The target is a HEAT repeat domain-containing protein from Pseudomonadota.

Target sequence: MLKQDKEDFIAFASGGREHTAQVVQRLNARGLGHFEDHPLSAKLVRQHLGGLISLWNDNPVPGARDWVLQFIADAQIADAQVRPMIREALADKDCPFLPTVLYTMGTAPALFEDCGDLLFALASHPDHEVRWRVAYFISKVRNRSESMVRAIHLLKLDRYDTTQVYVRACGVS

Starting binder: MTYDEILAEVRRMSPERFRAAKRASREVLLEVGLSYAFDFNDPEELAMPVLEAQEYGRDSDDPAVKAAVARYMERFRRLAA

All structures and binding effects here are predictions rather than measurements, and they may be mistaken.

Round 1 makes the replacements Y36M and E45L, and the computed effect on binding is negative. In the starting design, the binder's loop residue Y36 rests on target L32 and hydrogen-bonds to target E36, while E45, in helix 3, only grazes target Y136. Methionine cannot supply that hydrogen bond, and leucine removes a charge. The variant has no reliable placement on the target, and neither change can be singled out.

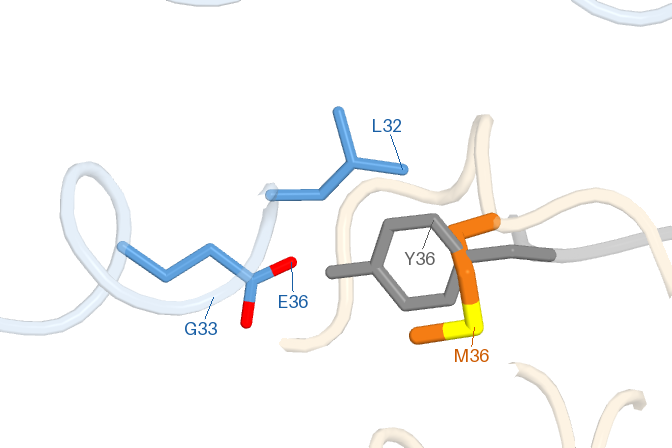
Y36M near target L32, G33 and E36, with the old side chain in gray, the new one in orange and target residues in blue. In every panel, a dashed line is a polar contact in that particular model; the text goes by what most predictions agree on, which may be fewer bonds.

Round 2 tries L34Q, F38L and L51N, and modelled binding drops sharply. In the binder's loop, L34 brushes target H128 and E129, and F38 lies against target Q70. L51, in helix 3, packs against target D161 and T162. Two leucines turn polar and an aromatic ring goes, so lost nonpolar packing is a plausible cause, though no dependable complex emerges to show it.

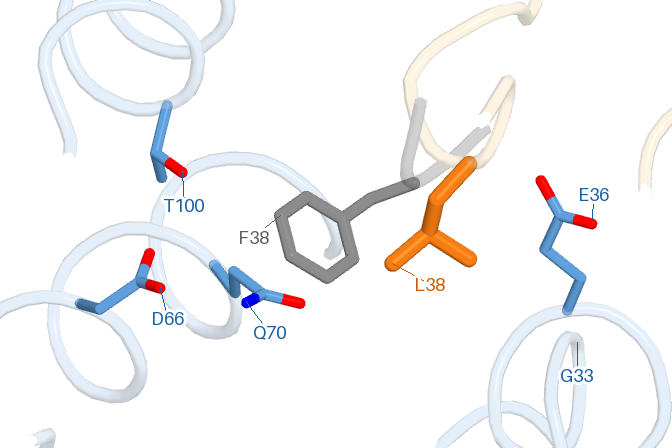
F38L with target G33, E36, D66, Q70 and T100.

In round 3, Y36Q, E45Y and E55K are predicted to make the binder stick much less tightly. The binder's E55, in helix 3, sits close to the like charge of target D161, so lysine might look attractive. But E55 also packs against target Y160 and D161 and hydrogen-bonds to the D161 backbone, and lysine cannot accept a hydrogen bond. With two other changes and no trustworthy pose, its share of the loss is unknown.

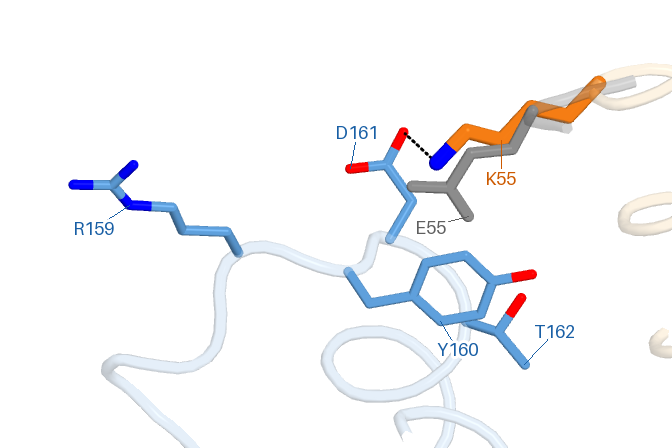
E55K beside target R159, Y160, D161 and T162.

With S35Y, E55S and D59T in round 4, the interface is likely far worse than that of the best design so far, still the starting one. Binder S35 lightly touches target P99, E129 and R133, and tyrosine may be too large there. On helix 3, serine probably falls short of E55's partners, and threonine cannot keep D59's salt bridge to target R159. The pose is uncertain, so these remain possibilities.

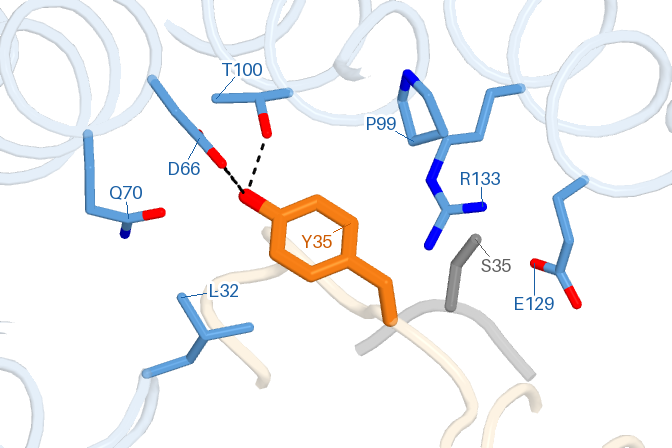
S35Y among target residues including P99, E129 and R133.

For R26N alone, in round 5, the computed effect on binding is negative. The binder's R26, in helix 2, lies across target L32 and G33 and forms salt bridges with target E36 and D37. Asparagine is short and neutral, and the variant finds no convincing pose. This suggests that the acidic patch needs arginine's reach, its charge or both.

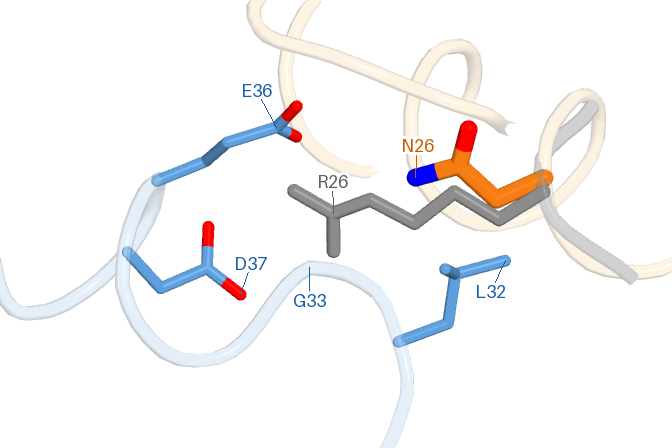
R26N facing target L32, G33, E36 and D37.

Round 6 tries E45Q and Y56H, and modelled binding rises greatly. Where the binder's E45 only skimmed target Y136, Q45 packs against it and hydrogen-bonds to target Y166. A neutral amide may settle among these rings more easily than a carboxylate. Position 56, also in helix 3, has no lasting target contact before or after, but an indirect contribution cannot be excluded.

Elsewhere, binder K22 gains a salt bridge to target D37, binder S35 and A37 settle on target P99, and binder D39 loses its hydrogen bond to target Y103. Both replacements are carried forward.

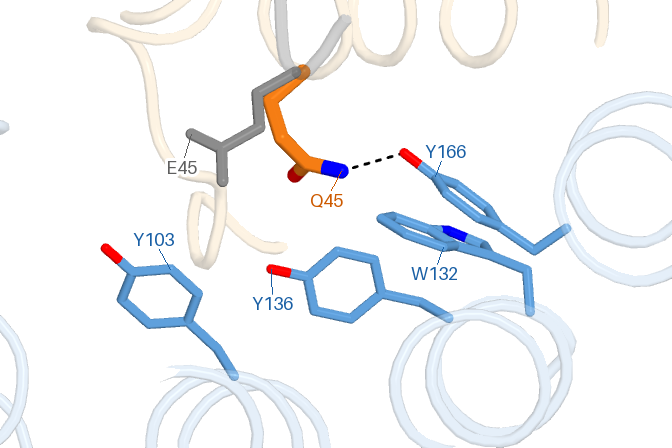
E45Q with target Y103, W132, Y136 and Y166.

In round 7, A37R and M48Q are expected to loosen the binder's grip greatly. Binder A37 fits against target P99 and Y103, with its backbone hydrogen-bonded to target R133. Arginine would bring bulk and a like charge near R133. Binder M48, in helix 3, nestles among target W132, T162, V165 and Y166, a largely nonpolar site that should suit glutamine less well. Either change could explain why no reliable pose appears.

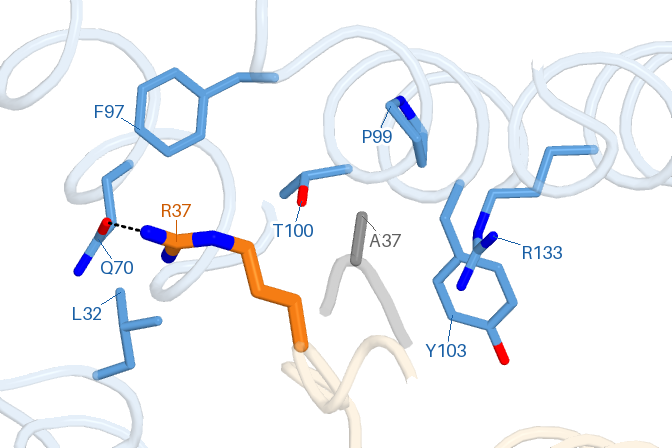
A37R among target residues including P99, Y103 and R133.

With A37F in round 8, the interface is likely far poorer than that of the best design so far. The new ring reaches target W132, but alanine's contacts with target P99, Y103 and R133 disappear. Binder L30 picks up target L32, while binder Q45 comes off target Y136 and binder E52 off target E129. Position 37 seems to need a small side chain that lets the backbone approach, which would also fit the arginine result.

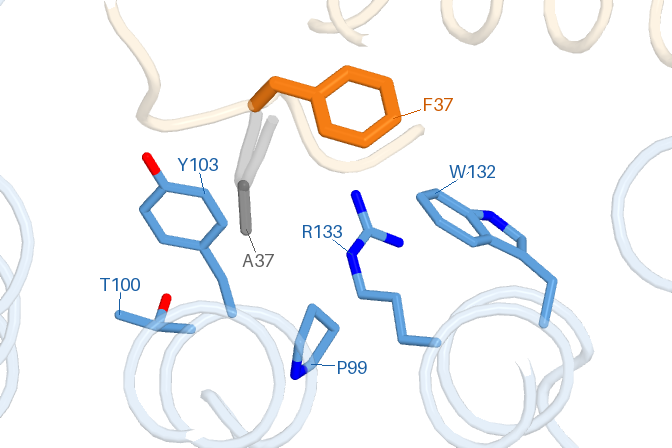
A37F with target P99, T100, Y103, W132 and R133.

Round 9 combines R26L and S35G, and the computed effect on binding is strongly negative, with no dependable pose. Leucine, like asparagine earlier, cannot make R26's salt bridges to target E36 and D37. Binder S35 by now packs on target P99 and bonds through its backbone to target E129. Glycine could keep that bond, but it offers less packing and may loosen the loop. The two effects cannot be separated.

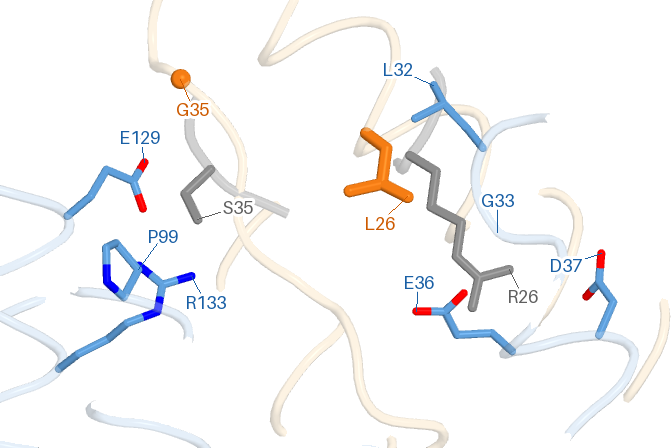
R26L and S35G with target residues including E36, D37, P99 and E129.

Round 10 tries D39N, and modelled binding holds about steady. The binder's loop residue D39 packs on target Y103 close to the like charge of target E36. Asparagine keeps the packing and removes the repulsion, so the charge apparently matters little here. The replacement is not kept from this round.

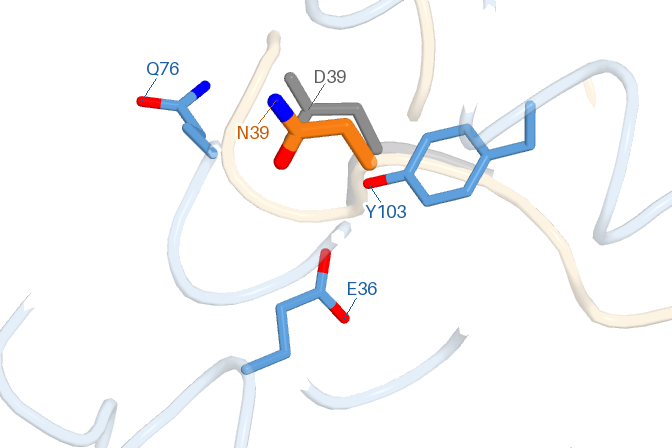
D39N near target E36, Q76 and Y103.

In round 11, Y3K and D59L are predicted to make the binder hold much less tightly. In helix 1, K3 still touches target V165, as Y3 did. L59 trades the salt bridge with target R159 for packing on target Y160. Binder E52 gains contact with target W132, but binder M48 leaves target V165, and binder L51 leaves target D161 and T162. The salt bridge may help seat helix 3, although losing the Y3 ring could also contribute.

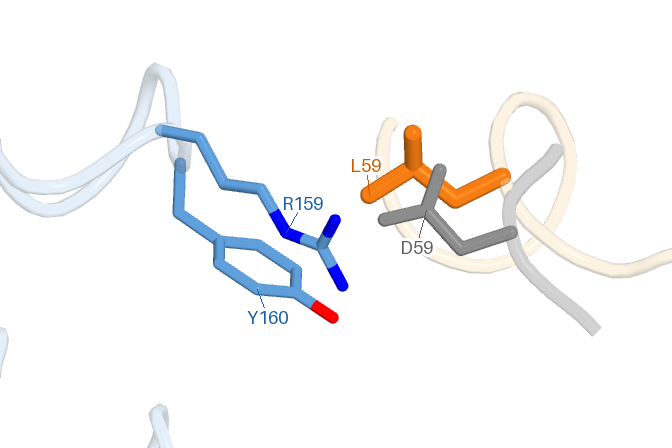
D59L beside target R159 and Y160.

With Y36D in round 12, the interface is likely about equal to that of the best design so far. In that design, binder Y36 rests on target L32 and hydrogen-bonds to target D66, whereas aspartate makes no persistent contact. Binder L30 moves onto L32, while binder R26 loses its bridge to target D37 and binder E52 its packing on target E129. The tyrosine thus looks dispensable in this setting, but the change is not adopted.

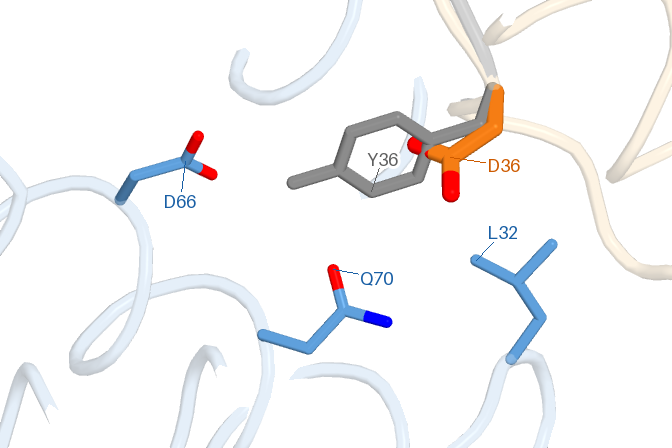
Y36D with target L32, D66 and Q70.

For Y36P in round 13, the computed effect on binding is positive. Proline also gives up the tyrosine's contacts with target L32 and D66. Binder K22 gains packing and a salt bridge with target E36, and binder L30 meets L32. Binder A37 slips off target P99, and binder E52 off target E129 and T162. These mixed shifts do not clearly explain the gain. Since aspartate brought no benefit, proline may help by restricting the loop's shape. Y36P is carried forward.

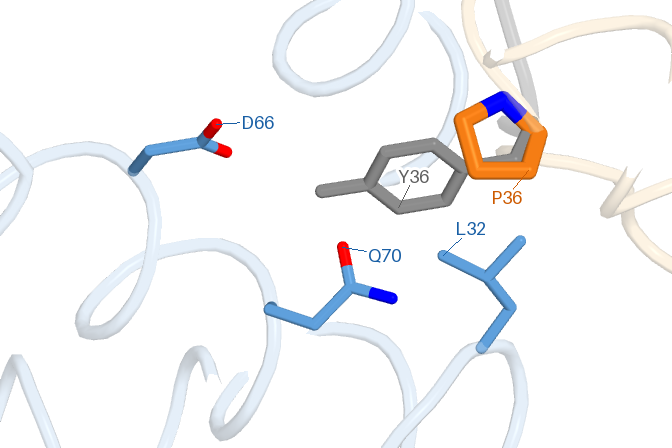
Y36P with target L32, D66 and Q70.

Round 14 tries D39R and L51Y, and modelled binding falls steeply. Binder D39 now packs on target Y103 and Y136 and hydrogen-bonds to Y136, while binder L51 lies against target D161 and T162. Both new side chains are larger and may crowd these sites, but without a credible pose the cause stays open.

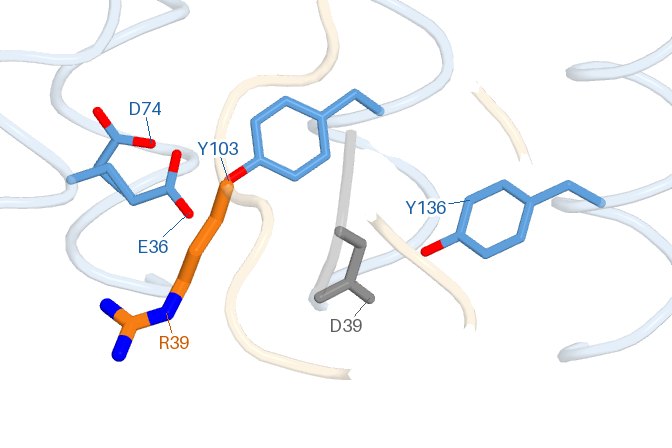
D39R, laid onto the earlier design's pose, with target E36, D74, Y103 and Y136.

In round 15, A21L, D39N and P49V are predicted to make the binder stick more tightly. N39 stays on target Y103 but loses target Y136. Binder A37 regains target P99, F38 packs on target R133, and the F40 backbone hydrogen-bonds to target E36. The K22 contacts with E36 and the L30 contact with L32 are lost.

Binder positions 21 and 49, in helices 2 and 3, make no sustained target contact before or after. Leucine might stabilize the fold, and removing proline might regularize helix 3. D39N alone was neutral in an earlier design, so the credit stays with the group, and all three are kept.

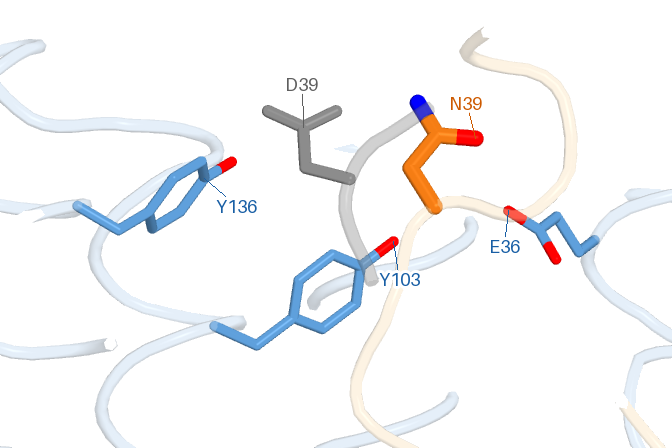
D39N with target E36, Y103 and Y136.

The best design overall carries A21L, Y36P, D39N, E45Q, P49V and Y56H. It has a confidently modelled interface and is predicted to bind far better than the start.

Final binder: MTYDEILAEVRRMSPERFRALKRASREVLLEVGLSPAFNFNDPEQLAMVVLEAQEHGRDSDDPAVKAAVARYMERFRRLAA

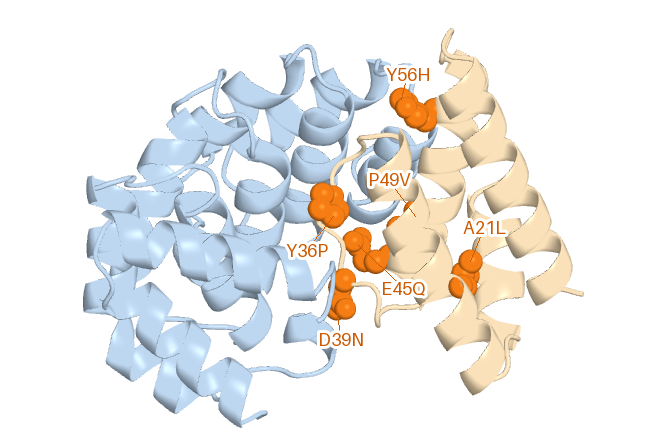
The whole final complex, with the target pale blue, the binder pale orange and side chains that differ from the start as orange spheres.

Against this target, the predictions favor a long, positive side chain at binder position 26, facing target E36 and D37, with K22 in support. In the loop, they favor proline at 36 and a small residue at 37, against target P99 and Y103. Serine at 35 and aspartate or asparagine at 39 fit alongside.

On helix 3, where the evidence comes from combined replacements, they favor a neutral amide at 45 near target Y166, nonpolar M48 by target W132 and V165, and leucine at 51. E55 bonds to the target's D161 backbone and D59 pairs with target R159, while helix 1 adds Y3 on target V165 and D4 opposite target R168. The predictions argue most directly against bulk at 37 and a short, neutral residue at 26, and more tentatively against making 48 or 51 polar or removing the acids at 55 and 59.